User: The target is a bacterial DUF3127 domain-containing protein: MEIQGKVIAVLAPREGTSKTGNPWKVQEYVIETEEQYPKKMCFEIFGNDRISQFASMLVVGNTVKVSFDIDARQWNDRWFNSIRAWKVELPMQEPMAEIPPQAIPEPFPPAQPEAAATGESTDDLPF

The starting design is a 67-residue minibinder: SNYSSSEAFYRLMQSYLDEYERELHALQARGAGQAAIDALTDRIFAKIKREGPDGMAPYMKDKVYRQ

In silico complex, binder last:
Amino acid sequence: MEIQGKVIAVLAPREGTSKTGNPWKVQEYVIETEEQYPKKMCFEIFGNDRISQFASMLVVGNTVKVSFDIDARQWNDRWFNSIRAWKVELPMQEPMAEIPPQAIPEPFPPAQPEAAATGESTDDLPF
Amino acid sequence: SNYSSSEAFYRLMQSYLDEYERELHALQARGAGQAAIDALTDRIFAKIKREGPDGMAPYMKDKVYRQ
């Protein structure tokens, strides 16, 4: 799924280390759609490498296109949504007549490593 | 900085949620009340705090109780 919007918030990252000493990182962002009745989406990116890769695009005031997965998990009598982004790119990269077709940088394939967990979700994880 | 480590964190978190959902469904199937569900909730968070990565329990609590 994809949504385009202006970054309106970059939240503090959460970090730590697994019991085996492996680092982990997650960070949340909010974008607002640029339409007559704007909507906001809070989403998460997992992984220091992804967070670092997209950091220059995820700055308050920038318009970005976000590719994400959504899922829902149960907690008590409720369902929580999770919104996990796996790709961020600049929107409206027009086909540039001045640029050869191969000059459009391919973002690293978001071909989501086949080892990526299915059902990966971000937001509404129950306690 | 390790992409696979953050994927492992995410997958482990999903496995705790799978355990919770499985036990929740078992409680519901036998008509257990809210006290049993609350005890399940407490036990799963205690397990995460004891066995899981540092910061996972507070991260999950923050996600669930974000109002």

How does it sit on the target?

Advisor: Every structure and outcome here is computed, not measured. The binder has three helices. On the first, Phe9 and Tyr10 lie against target Phe46, Glu7 pairs with target Arg84, and Asp18 and Glu21 pair with target Arg73. All three helices help enclose target Trp75. On the third, Asp62, Lys63 and the following loop's Arg66 form salt bridges with target Arg14, Glu44 and Glu28, respectively. This design is the reference until a mutant beats it, and each mutant is built on the current reference.

User: What's the binding verdict on Ser6 to Trp with Tyr65 to Trp?

Advisor: Unfavorable: weaker predicted binding. Binder Ser6 touches target Phe46 and hydrogen-bonds to the backbone of target Lys25, while Tyr65 has no stable partner. The mutant cannot be placed reliably. Tryptophan may be too bulky so near the target backbone.

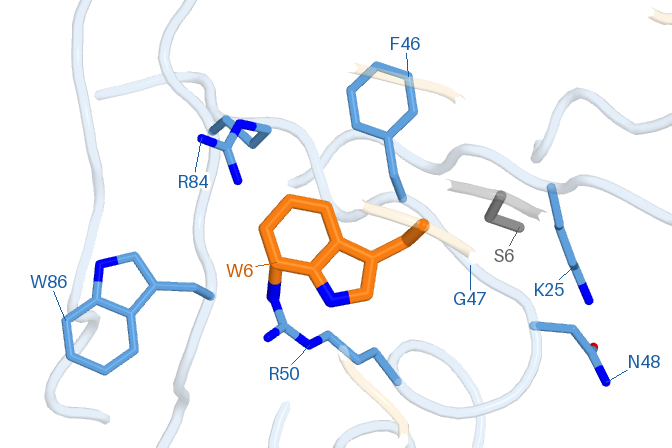
Ser6 to Trp, with the old side chain gray, the new one orange, and target residues including Lys25 and Phe46 blue. Each close-up shows one of several predicted models, with close polar atoms joined by dashes; the description keeps to bonds found in a majority of the models.

User: True or false: Glu7 to His with Gly55 to Leu would boost affinity.

Advisor: False; predicted affinity falls sharply, and the binding mode becomes uncertain. Histidine lacks the negative charge that binder Glu7 offers target Arg84. Gly55 only grazes target Trp24, but its loop may need glycine's flexibility.

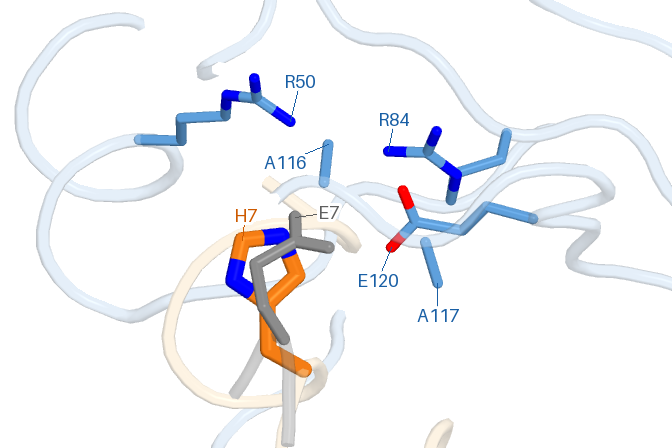
Glu7 to His, overlaid on the reference pose near target Arg50 and Arg84.

User: Up, down or flat: how does Asp38 to Leu with Ala57 to Ile affect binding?

Advisor: Far down, in the prediction, with no dependable pose. Asp38 on the second helix just brushes target Asn76, and Ala57 on the third makes no lasting contact, so the contacts don't explain this loss.

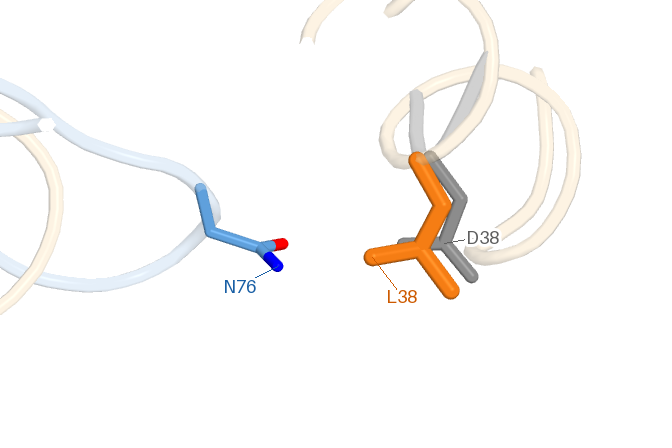
Asp38 to Leu, overlaid on the reference pose near target Asn76.

User: Sort Gln34 to Tyr with Met60 to Ser: stronger binder, weaker binder or no change?

Advisor: A much weaker binder is predicted, with no clear placement. Gln34 on the second helix hydrogen-bonds to target Asn76, a geometry tyrosine may not match. Met60 on the third has no steady target contact, though it could support the binder's fold.

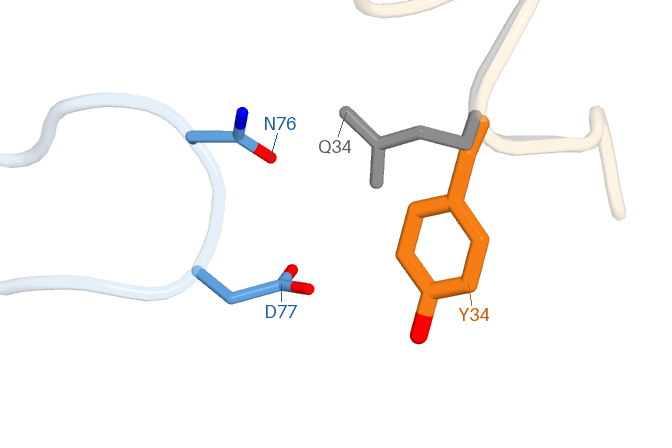
Gln34 to Tyr, overlaid on the reference pose near target Asn76 and Asp77.

User: I'm deciding whether to order Asp62 to Thr with Lys63 to Gly. Better or worse than the reference?

Advisor: Worse; expected binding drops steeply, and no trustworthy pose emerges. The mutations remove the charges that pair with target Arg14 and Glu44, and glycine may also loosen the third helix.

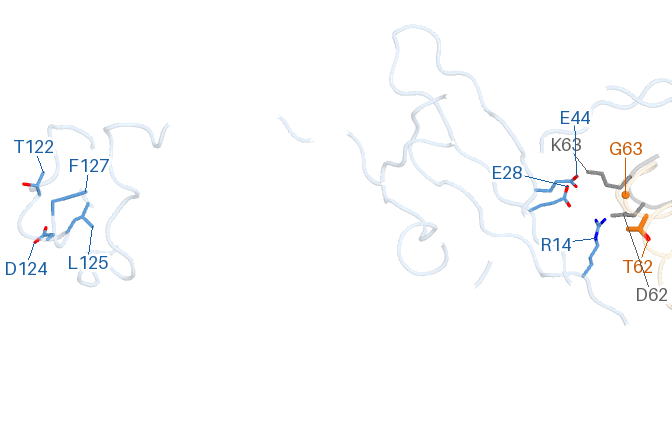
Asp62 to Thr and Lys63 to Gly, with target Arg14, Glu28 and Glu44.

User: Met60 to Trp with Tyr65 to Trp: good idea or bad idea for binding?

Advisor: Bad idea; modelled binding drops and the pose is uncertain. Neither third-helix residue holds the target steadily in the reference, so the contacts offer no clear cause.

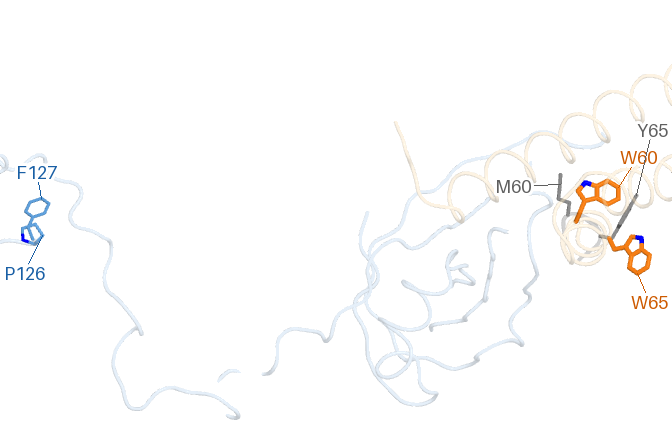
Met60 to Trp and Tyr65 to Trp, with target Pro126 and Phe127.

User: What's the verdict on Arg50 to Gly with Met60 to Phe?

Advisor: Unfavorable: far weaker predicted binding, without a reliable pose. Binder Arg50 only skims target Lys19, so little direct contact is at stake. Glycine may destabilize the second helix, or Met60 may be hard to replace.

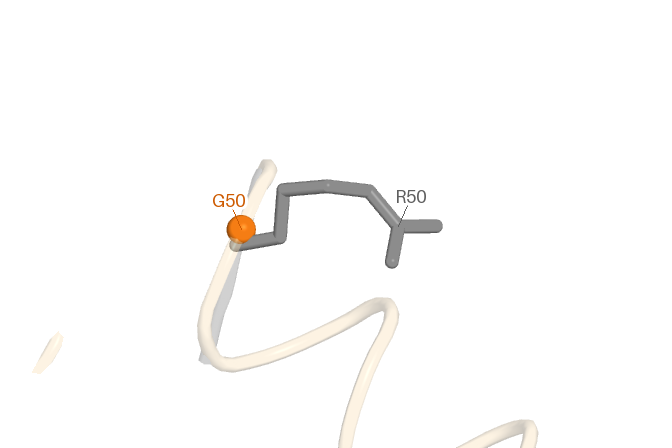
Binder Arg50 to Gly, overlaid on the reference pose, with no target residue near enough to draw.

User: True or false: Gln28 to Arg with Phe45 to Leu would raise affinity.

Advisor: True, predicted affinity rises greatly, and this becomes the reference. Gln28 on the first helix has no regular partner, whereas the longer, positive arginine forms a salt bridge with target Asp77 and a hydrogen bond to target Gln74. On the second helix, Leu45 rests on target Trp75 as phenylalanine does. Binder His25 loses its bond to Gln74, and binder Gln34 switches from target Asn76 to Asp77. The new charge pair plausibly helps, but neither mutation is tested alone.

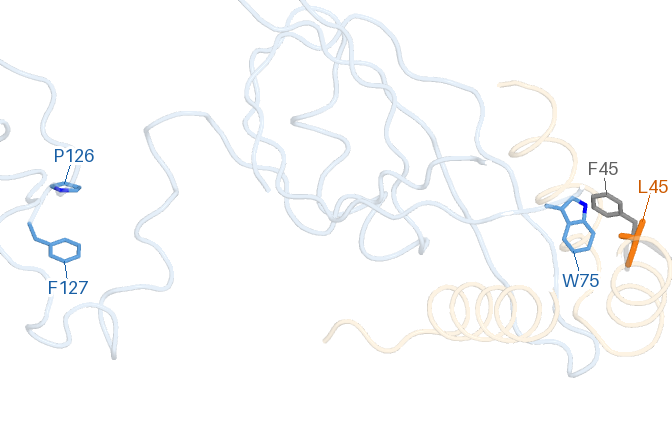
Phe45 to Leu, with target Trp75, Pro126 and Phe127.

User: Up, down or flat for Lys63 to Leu with Arg66 to Gln?

Advisor: Down, by a large predicted margin, leaving the pose unresolved. Binder Lys63 pairs with target Glu44 and leans on target Phe80, while Arg66 pairs with target Glu28. Neutral replacements cannot make those salt bridges, which probably contributes.

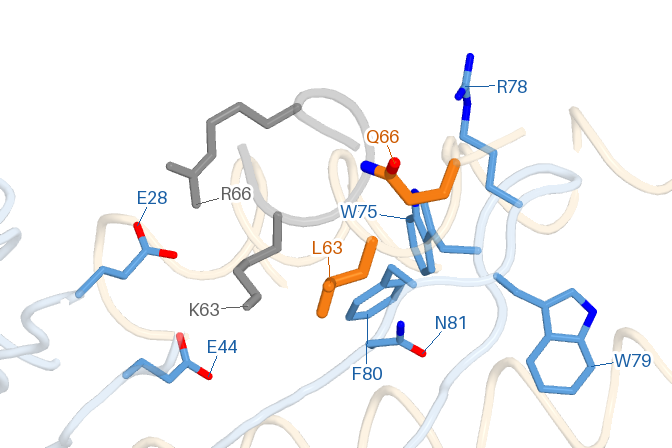
Lys63 to Leu and Arg66 to Gln, overlaid on the reference pose near target Glu28, Glu44 and Phe80.

User: Which bin for Tyr59 to Ile with Asp62 to Ser: stronger, weaker or unchanged?

Advisor: Much weaker, as modelled. Tyr59 on the third helix covers target Val26 and Phe46 and hydrogen-bonds to target Glu44. Isoleucine, lacking both ring and hydroxyl, meets target Arg14 and Trp24 instead. Ser62 gives up the salt bridge to Arg14, and binder Val64 leaves target Arg78 and Phe80. Lost packing and lost charge could both matter.

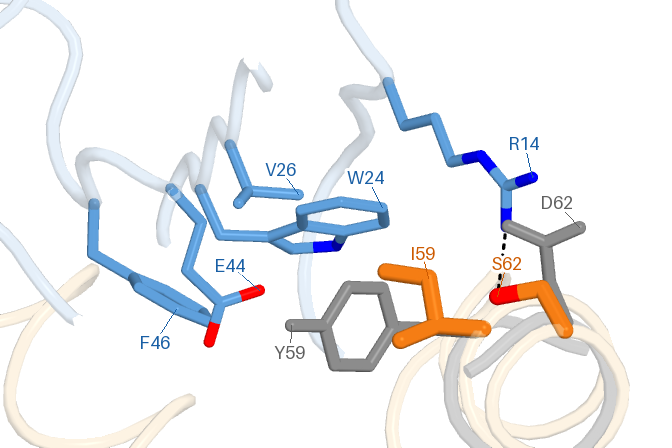
Tyr59 to Ile and Asp62 to Ser, with target Arg14, Val26, Glu44 and Phe46.

User: If I order Ser5 to Tyr with Thr41 to Val, should I expect better or worse binding?

Advisor: Worse; computed binding falls heavily, with no convincing pose. Binder Ser5 sits against target Asn22 and bonds to the backbone of target Pro23, where tyrosine may not fit. Thr41 on the second helix touches target Trp75 and Asn76; valine keeps its shape but lacks its hydroxyl.

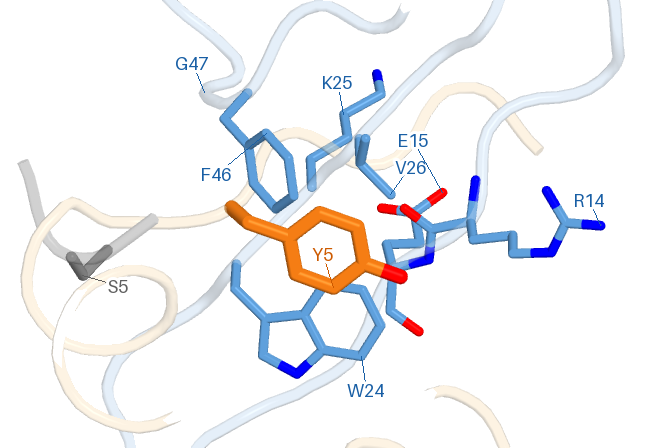
Ser5 to Tyr, overlaid on the reference pose near target Trp24, Lys25 and Phe46.

User: Phe9 to Asp with Glu51 to Ser: good idea or bad?

Advisor: Bad idea; predicted binding plunges. Asp9 still touches target Trp24 and Phe46 and adds a bond to the backbone of target Lys25, but the binder shifts and its Ser6 loses that same bond. A small charged group is probably a poor substitute for a ring against these aromatics. Binder position 51 hardly reaches target Lys19 either way.

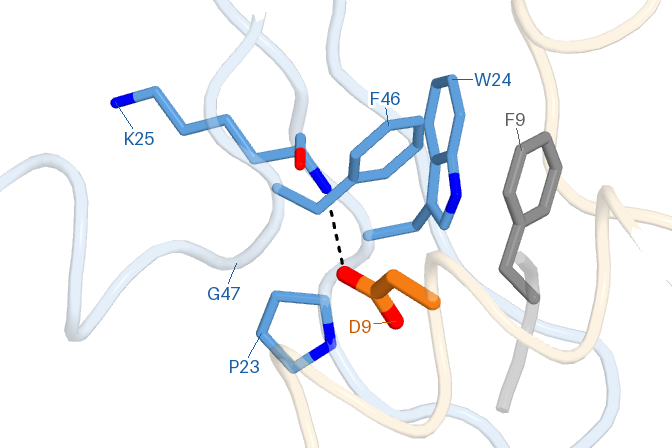
Phe9 to Asp, with target Trp24, Lys25 and Phe46.

User: Your verdict on Gln34 to His with Thr41 to Gln?

Advisor: Unfavorable: much weaker modelled binding. His34 loses glutamine's hydrogen bond to target Asp77, and binder Arg28 loses its bond to target Gln74. Gln41 still lies against target Trp75 and Asn76, so the disrupted polar network is a plausible cause, though either mutation could be responsible.

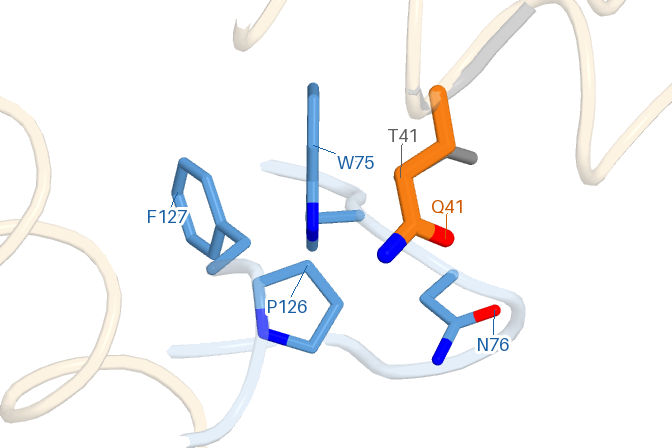
Thr41 to Gln near target Trp75 and Asn76, with the reference binder overlaid on the new pose.

User: True or false: Glu7 to Asp with Ile44 to His would improve affinity.

Advisor: False; expected affinity goes far down. The shorter Asp7 pairs with target Arg50 in place of Arg84. Ile44 on the second helix nestles against target Trp75, which the more polar histidine scarcely meets. Side-chain reach and nonpolar packing may both count here.

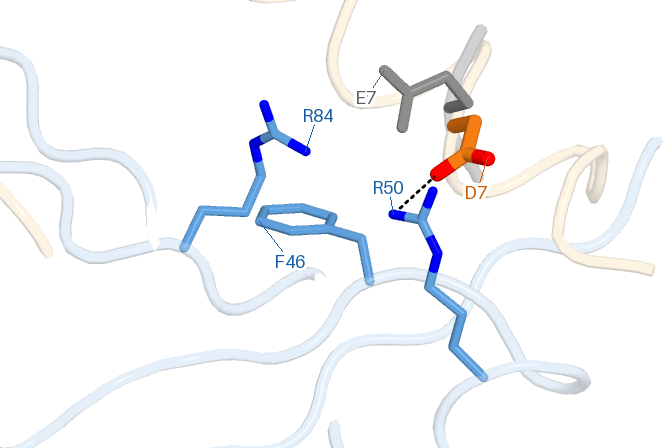
Glu7 to Asp, with target Phe46, Arg50 and Arg84.

User: Up, down or flat with Ser5 to Ala and Asp54 to Pro?

Advisor: Sharply down, in the prediction, and the placement is unclear. Alanine lacks the hydroxyl Ser5 can offer the backbone of target Pro23. Binder loop residue Asp54 pairs with target Lys19 and bonds through its backbone to target Thr17 and Trp24. Proline removes the charge and the backbone NH, and may reshape the loop.

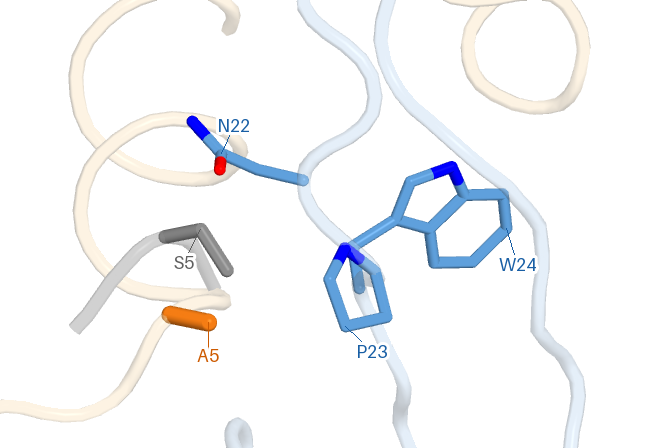
Ser5 to Ala, with target Asn22, Pro23 and Trp24.

User: Sort Ser6 to Tyr with Glu21 to Tyr: stronger, weaker or no change?

Advisor: A far weaker predicted binder, with no settled pose. A ring at position 6 may again crowd the spot where serine meets target Trp24, Lys25 and Phe46. Tyrosine also cannot replace the salt bridge from binder Glu21 to target Arg73.

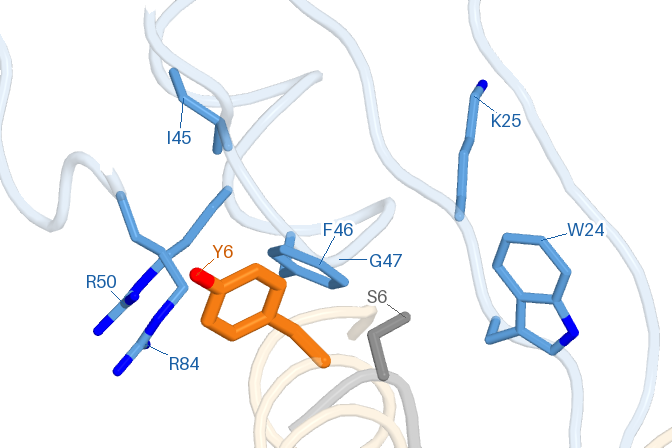
Ser6 to Tyr, overlaid on the reference pose near target Trp24, Lys25 and Phe46.

User: I'm weighing an order for Ser6 to Asp with Ile37 to Leu. Better or worse than the reference?

Advisor: Better; predicted binding improves, making this the reference. Asp6 trades serine's contacts for target Gly47, Asp49 and Arg50, hydrogen-bonding to their backbone at the start of a helix. Aspartate suits the exposed NH groups at such sites, which may outweigh repulsion from Asp49. Binder Glu7 also gains packing against target Arg50. On the second helix, Leu37 loses isoleucine's faint touch on target Asp77. Asp6 looks the likelier contributor, but its effect is not isolated.

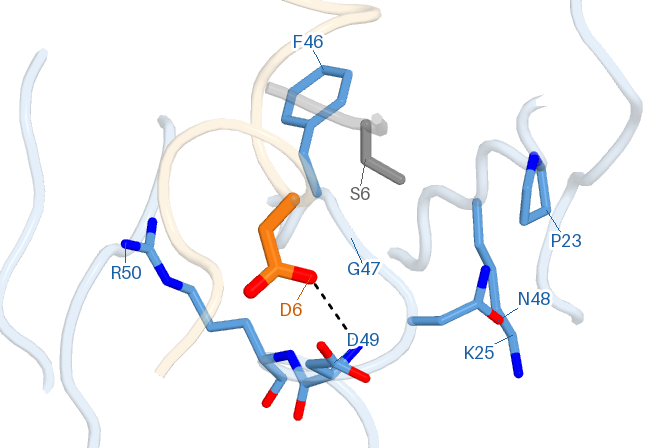
Ser6 to Asp, with target Lys25, Gly47, Asp49 and Arg50.

User: Which design comes out best overall?

Advisor: The one carrying Ser6 to Asp, Gln28 to Arg, Ile37 to Leu and Phe45 to Leu. Its interface is confidently modelled, and it is predicted to bind far better than the start: SNYSSDEAFYRLMQSYLDEYERELHALRARGAGQAALDALTDRILAKIKREGPDGMAPYMKDKVYRQ

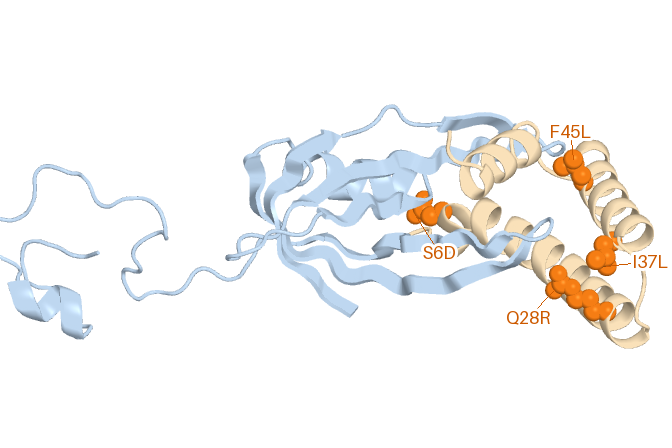
The final complex, with the target pale blue, the binder pale orange, and side chains that differ from the start as orange spheres.

User: So what does this target want from a binder?

Advisor: The predictions favor nonpolar cover for its aromatic residues: rings at binder positions 9, 10 and 59 around target Phe46, and Tyr20, Ile44, Leu45, Met60 and Val64 around target Trp75.

Around these patches they favor matched charges. Binder Glu7 meets target Arg50 and Arg84, Asp18 and Glu21 meet target Arg73, Asp54 meets target Lys19, and Asp62 meets target Arg14. Binder Arg28, Lys63 and Arg66 answer target Asp77, Glu44 and Glu28. Small polar side chains at binder positions 5 and 6 appear to suit the nearby target backbone, and Gln34 suits the target loop at Asp77.

They disfavor bulky rings at 5 and 6, neutralizing paired charges, removing the rings at 9 and 59, and stiffening the loop at 54 and 55. Even residues with little target contact are not necessarily free to change. Since all the mutations come in pairs, each preference at a single position remains an inference.